Side-chain swaps in a minibinder against the thioester hydrolase YbgC

The target is the acyl-CoA thioester hydrolase YbgC from Planctomycetota, and the sequence used here may be a single domain of it. The site combines strand residues with two loops, offering small nonpolar side chains and exposed backbone among mostly positive charges.

Target sequence: MLSEHSTELRVRYDECDPMGLVHHSNYLRYMEIARTELFRASGGNYRDLEASGLFVVVVRIECNYRQPAKYDDLLTIHVQIDRVTEAKIEQSYRVERDGLSLLTAKITLAVINSAGRPQRIPDSLR

Starting minibinder, 86 residues: STALQRVVAAEPDYVGWPIPGFPGLYLFLDRDVEDGRTTYSASVFKRKNGAEISEITEDTADEALRRMDEWLKANRARVEAAVASN

Every structure and outcome below comes from computation, with nothing measured in an assay. Each variant makes one swap in the incumbent, meaning the best binder design so far, and is compared with it. The starting design lies across the target's loops Thr85 to Lys88 and Ala115 to Arg120, with the target's strand residues Arg83 and Val57 to Arg60 nearby.

The first variant has glutamate in place of Arg31, on the binder's second strand, and is a predicted loss. The arginine only grazes the target's Thr85 and Glu86, yet with glutamate the binder cannot be placed on the target with confidence. Repulsion from Glu86 is a plausible cause. The starting design remains the incumbent.

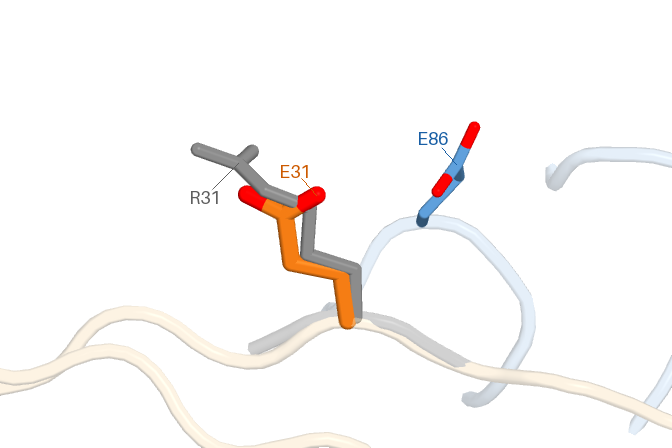
Glutamate in place of Arg31 near target Glu86, laid onto the earlier design's pose, with the old side chain gray, the new one orange and the target blue. The close-ups each come from a single predicted structure, whose polar contacts are dashed; a bond that most other predictions lack is treated as absent in the text.

Arginine in place of Phe45, on the third strand, is expected to hurt. The phenylalanine rests against the target's Pro118, whereas the arginine variant has no reliable bound arrangement. A positive charge probably fits poorly on this nonpolar spot, especially with the target's Lys88 nearby.

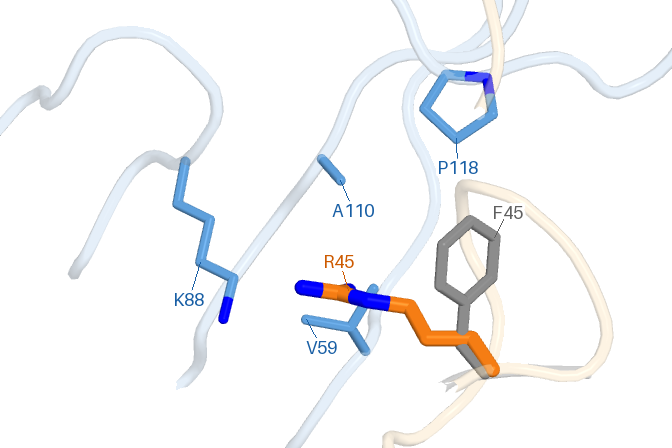
Arginine in place of Phe45, laid onto the earlier design's pose, with target Val59, Lys88, Ala110 and Pro118.

With phenylalanine in place of Glu11, in a binder loop, the design is expected to be a weaker binder. The glutamate forms a salt bridge with the target's Arg117, and the variant's position on the target is uncertain. An aromatic ring cannot reproduce that pairing of charges, which may account for the loss.

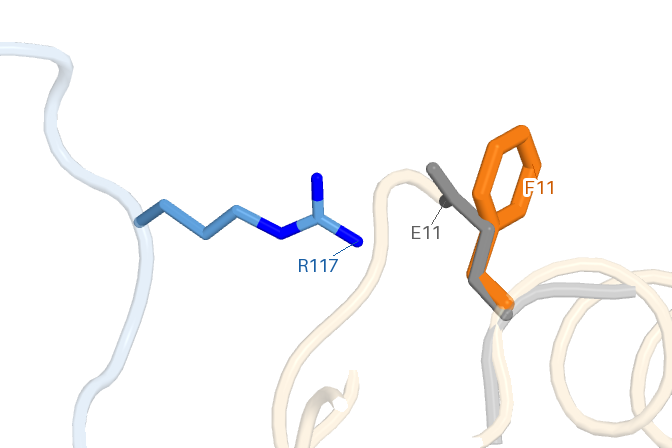
Phenylalanine in place of Glu11, laid onto the earlier design's pose, beside target Arg117.

Alanine in place of Glu11 is also a predicted loss. It removes the same salt bridge to the target's Arg117, and again no trustworthy complex emerges. Since a small and a large nonpolar residue both fall short, the missing polar contact is a likelier cause than crowding.

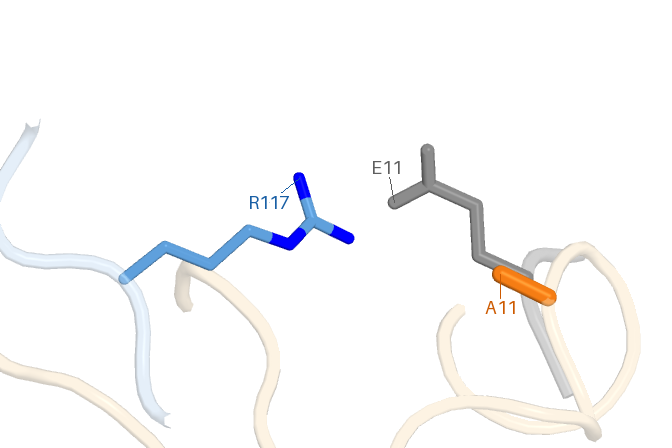
Alanine in place of Glu11, beside target Arg117.

Leucine in place of Phe28, on the second strand, gives a large predicted gain. The phenylalanine lies against the target's Ala87, Lys88, Ala110 and Pro118, and leucine keeps all of these but Ala110. New hydrogen bonds appear around it: binder Asp30 reaches the backbone of target Glu86, binder Arg31 pairs backbone to backbone with that same residue, and binder Ser43 bonds to target Lys88. The smaller side chain seems to let the binder's sheet settle against the target loop, so a swap may matter most through what it allows its neighbors to do. This variant becomes the incumbent.

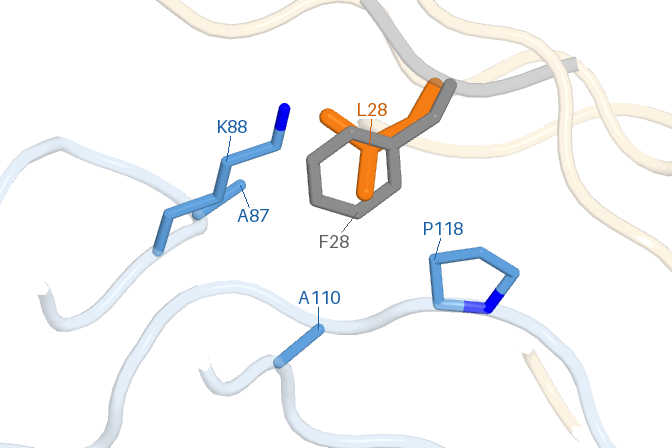
Leucine in place of Phe28, among target Ala87, Lys88, Ala110 and Pro118.

Tyrosine in place of Gly50, in a binder loop, is expected to help. Glycine has no side chain and hardly reaches the target's Val58 and Val59, while tyrosine lies against the target's Val57 and Ile112. Covering these nonpolar side chains with a broad ring is the likely benefit. The incumbent now carries Leu28 and Tyr50.

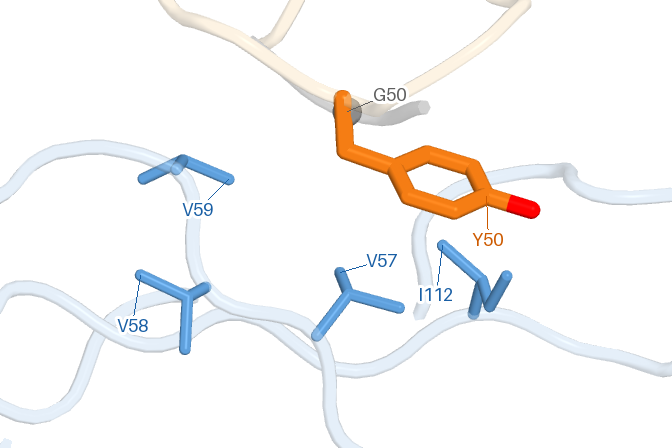
Tyrosine in place of Gly50, with target Val57, Val58, Val59 and Ile112.

Putting leucine in place of Asp30, on the second strand, brings a large predicted loss. The aspartate hydrogen bonds to the target's Thr85 and to the backbone of its Glu86 and Ala87. Leucine touches target Thr85, Ala87 and Lys88, but its side chain cannot form hydrogen bonds. Binder Arg31 also loses its backbone pairing and packing with target Glu86, and binder Glu34 no longer rests against target Arg83. The aspartate's bonds appear to be worth much more than any relief from removing a negative charge close to Glu86.

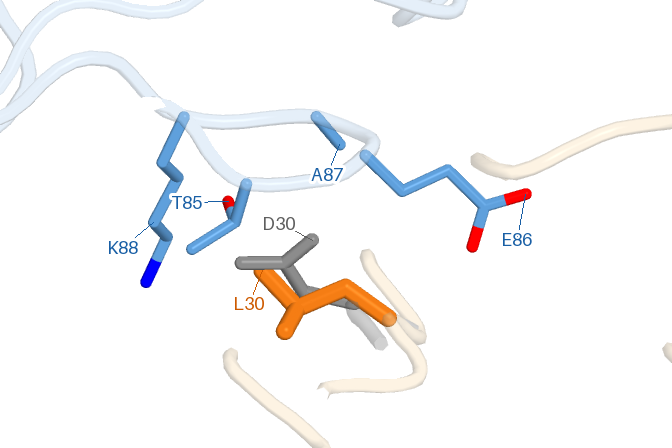
Leucine in place of Asp30, against target Thr85, Glu86, Ala87 and Lys88.

Aspartate in place of Glu34, further along the second strand, makes no clear predicted difference. Both acids lie against the target's Arg83 and form a salt bridge with it, perhaps because the long, flexible arginine can accommodate a shorter partner. The incumbent keeps Glu34.

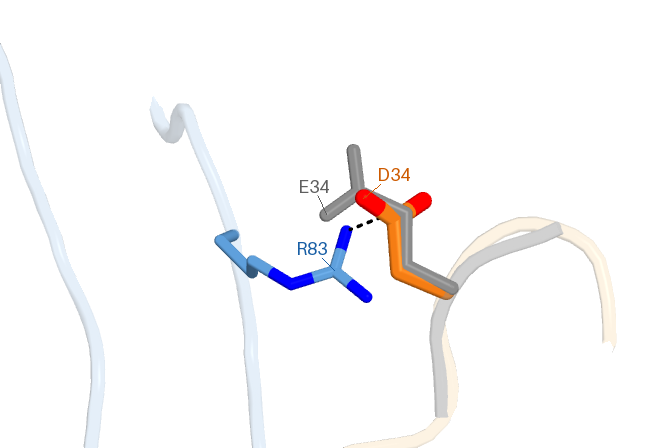
Aspartate in place of Glu34, beside target Arg83.

The variant with leucine in place of Tyr50 is expected to be a weaker binder. Leucine still meets the target's Val57 but trades its Ile112 for Val59. Elsewhere, binder Leu28 and Ser43 lose their contacts with target Lys88, and binder Glu34 loses its packing against target Arg83. Nonpolar character alone seems insufficient here, and the reach or flat shape of the ring may matter. Tyr50 stays.

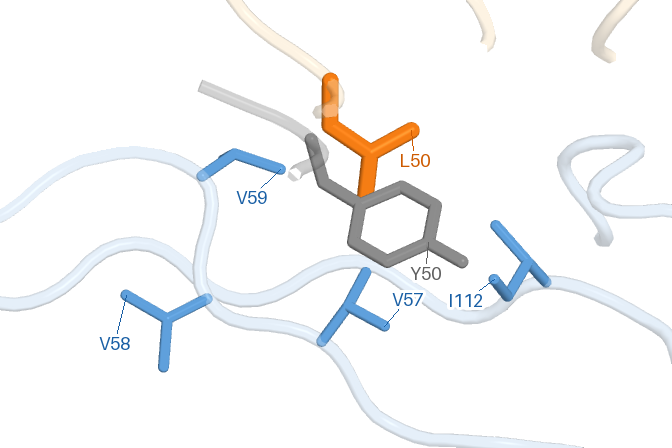
Leucine in place of Tyr50, with target Val57, Val58, Val59 and Ile112.

Tryptophan in place of Glu55, on the fourth strand, leaves predicted binding about level. The glutamate's salt bridge with target Lys88 disappears, as does the hydrogen bond from binder Ser43 to that lysine, and the tryptophan leans on target Arg60 instead. The new packing may roughly repay the lost polar contacts. The swap is not carried forward.

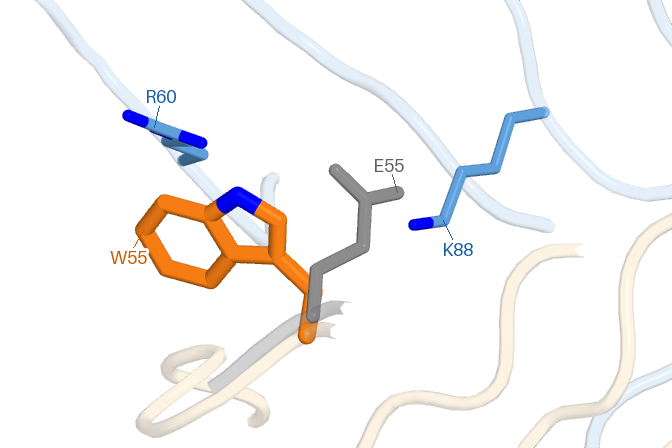
Tryptophan in place of Glu55, with target Arg60 and Lys88.

Valine in place of Asp30 is expected to hurt badly. Valine sits against the target's Thr85 and Ala87 without any of the aspartate's hydrogen bonds, and binder Arg31 again loses its backbone pairing and packing with target Glu86. That a smaller nonpolar residue fares like leucine points to lost hydrogen bonding more than to bulk.

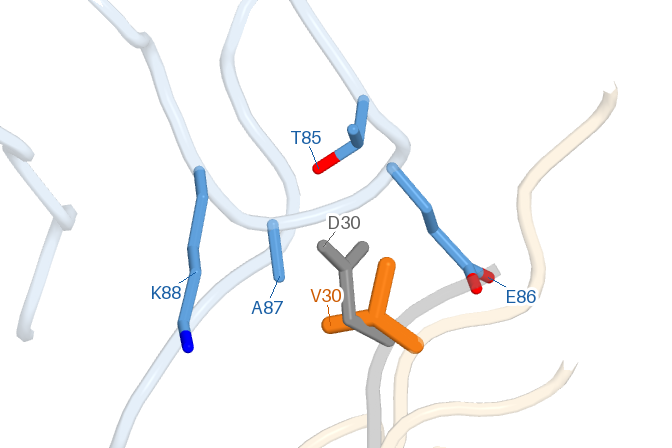
Valine in place of Asp30, against target Thr85, Glu86, Ala87 and Lys88.

With glutamine in place of Glu34, the prediction is essentially unchanged. The amide still lies along the target's Arg83, and a hydrogen bond replaces the salt bridge. A polar partner for this arginine appears to be enough, possibly because binder Asp32 already offers it a negative charge. The incumbent stands.

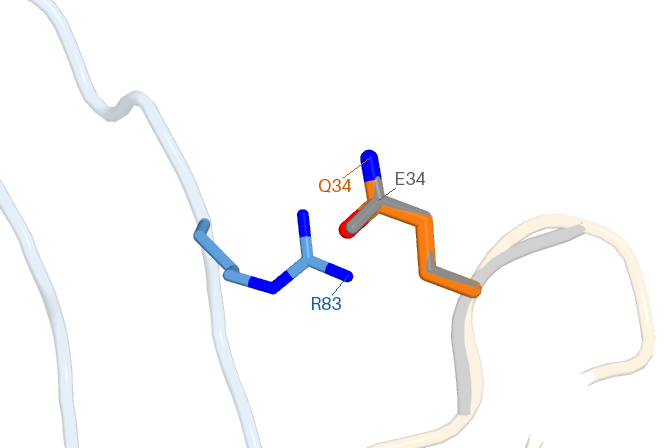
Glutamine in place of Glu34, beside target Arg83.

Arginine in place of Ala74, in the binder's second helix, is predicted to be neutral. Neither residue makes a lasting contact with the target, so even this considerable change in size and charge has little to act on at the interface. Ala74 is retained.

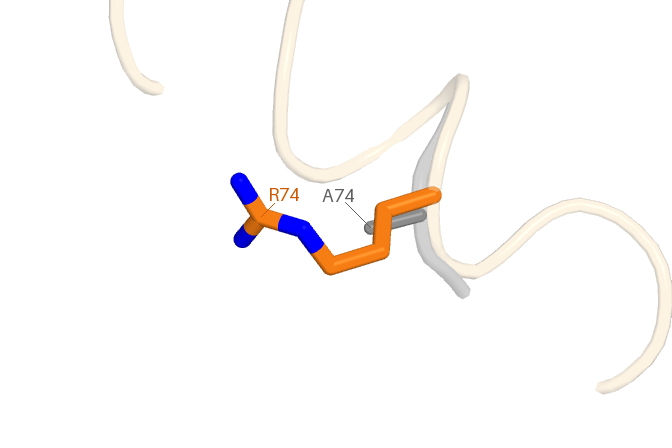
Arginine in place of Ala74, with no target residue near enough to be drawn.

Glutamine in place of Glu11 is expected neither to help nor to hurt. The salt bridge with the target's Arg117 becomes a hydrogen bond. Set beside the phenylalanine and alanine variants, this suggests that a polar contact matters more than the charge itself. Those swaps were made in the starting design, however, and the incumbent may simply be more tolerant. It keeps Glu11.

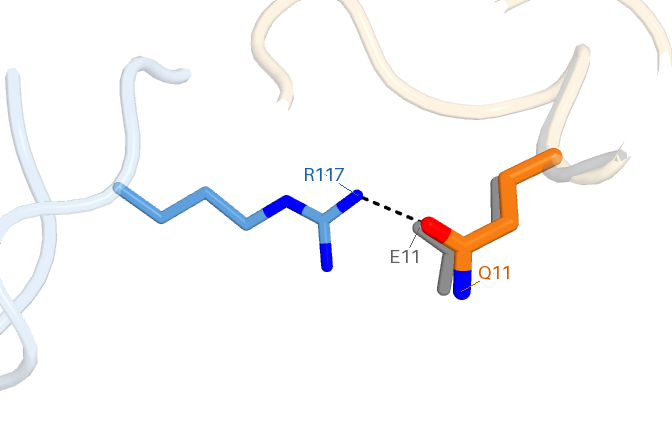
Glutamine in place of Glu11, beside target Arg117.

With leucine in place of Phe45, the design is expected to be a stronger binder. The side chain's contact moves from the target's Pro118 to its Val59. Binder Val15 and Leu28 also come away from Pro118, while binder Tyr50 now touches target Gly116 and hydrogen bonds to its backbone. Leucine preserves the nonpolar character that arginine lacks, and its smaller size may allow a shift that seats the tyrosine better. This variant, with Leu28, Leu45 and Tyr50, takes over as the incumbent.

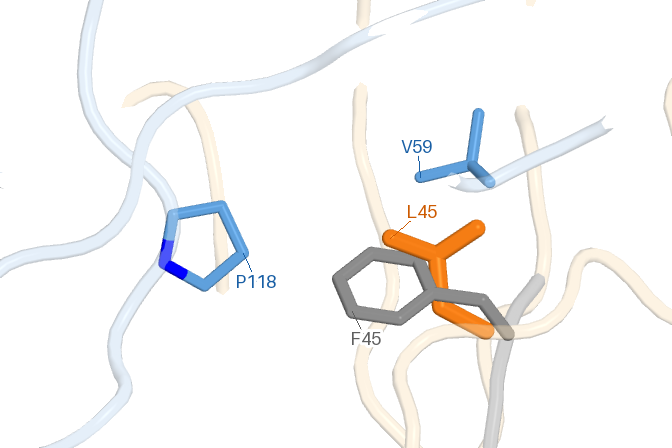
Leucine in place of Phe45, with target Val59 and Pro118.

Glutamate in place of Asp30 is a predicted loss. The longer acid keeps the hydrogen bonds to target Thr85 and the Ala87 backbone and now touches target Lys88, but it misses the backbone of target Glu86. Binder Arg31 gives up its packing and backbone pairing with Glu86, though its own backbone finds another bond to that residue. Binder Asp32 loses its packing against target Arg83, while binder Leu28 regains target Pro118. With the charge unchanged, the extra methylene probably spoils a close fit to the loop.

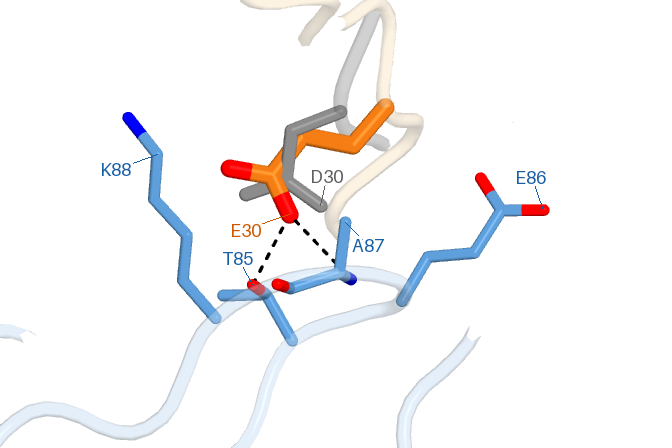
Glutamate in place of Asp30, against target Thr85, Glu86, Ala87 and Lys88.

Glutamine in place of Tyr14, in a binder loop, has little predicted effect. Tyrosine lies against the target's Arg117, and glutamine maintains that contact while adding a hydrogen bond. A bond at the surface competes with water, which may be why it brings no evident benefit. Tyr14 remains in the incumbent.

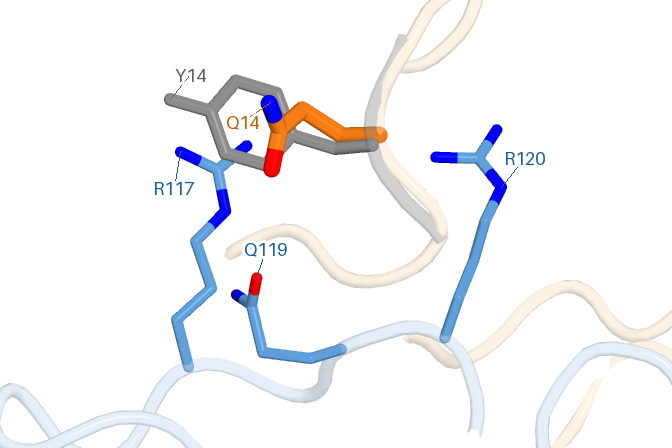
Glutamine in place of Tyr14, with target Arg117, Gln119 and Arg120.

Leucine in place of Asp30, this time in the incumbent that carries Leu45, is again a large predicted loss. Simple packing against target Thr85, Ala87 and Lys88 replaces the aspartate's hydrogen bonds. Binder Arg31 exchanges its packing and backbone pairing with target Glu86 for a different bond to that residue, and binder Asp32 stops resting against target Arg83. The change at binder position 45 does not appear to lessen the need for aspartate here.

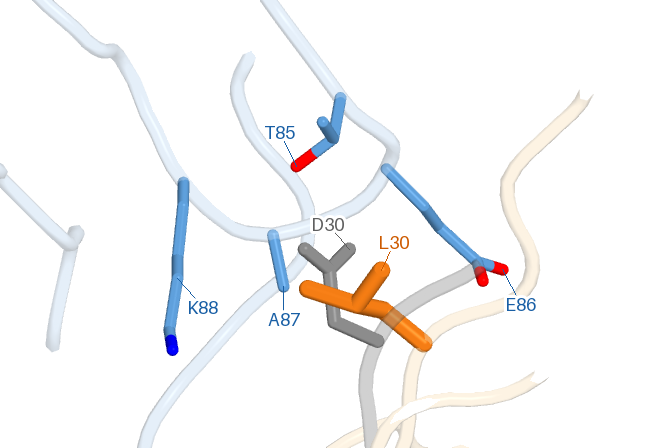
Leucine in place of Asp30, with target Thr85, Glu86, Ala87 and Lys88.

Glutamate in place of Asp13, in a binder loop, is expected to bind about as well as the incumbent. Either residue hydrogen bonds to the target's Arg120 through its own backbone, so side-chain length probably matters little. The swap is not kept.

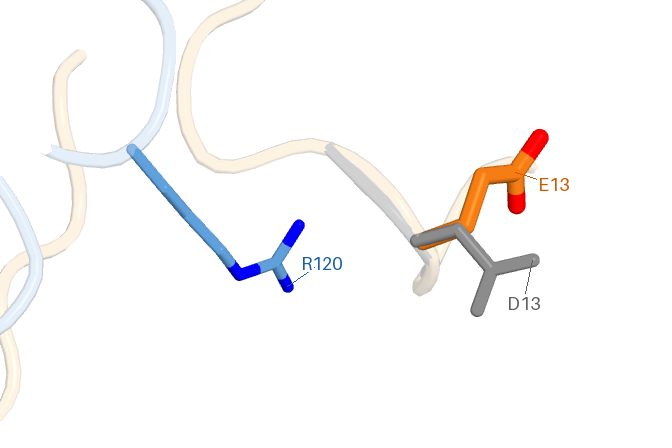
Glutamate in place of Asp13, beside target Arg120.

The best design overall has leucine in place of Phe28, leucine in place of Phe45 and tyrosine in place of Gly50. It is expected to be a much stronger binder than the starting design, and its interface is modelled with confidence.

Final sequence: STALQRVVAAEPDYVGWPIPGFPGLYLLLDRDVEDGRTTYSASVLKRKNYAEISEITEDTADEALRRMDEWLKANRARVEAAVASN

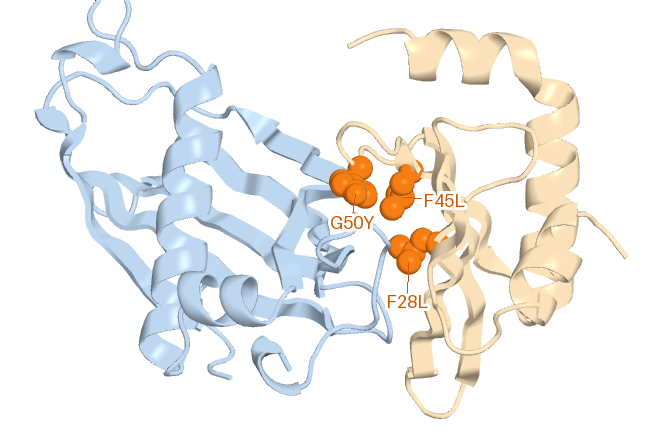
The whole final complex, with the target pale blue, the binder pale orange and the side chains that differ from the start as orange spheres.

Against this target, the predictions favor a binder whose second strand fits closely to the target loop from Thr85 to Lys88. Binder position 30 needs aspartate, a short hydrogen bond acceptor that engages the loop while the backbone of binder Arg31 pairs with target Glu86. Leucine is preferred over phenylalanine at binder position 28, against target Ala87 and Lys88, and at position 45, against target Val59. At binder position 50, tyrosine does better than glycine or leucine, covering target Val57 and Ile112 and bonding to the backbone of target Gly116.

Around this center, the modelled binder meets the target's positive charges with acids: Glu11 for target Arg117, Asp32 and Glu34 for target Arg83, Glu55 for target Lys88, and Glu52 for target Arg60 and Lys88. Those that are varied allow some freedom, since glutamine serves about equally at 11 or 34, as does tryptophan at 55. The predictions argue against nonpolar residues at binder position 11, glutamate at 31 and arginine at 45, at least in the starting design. They also disfavor a longer acid at position 30 and, most strongly, a nonpolar side chain there.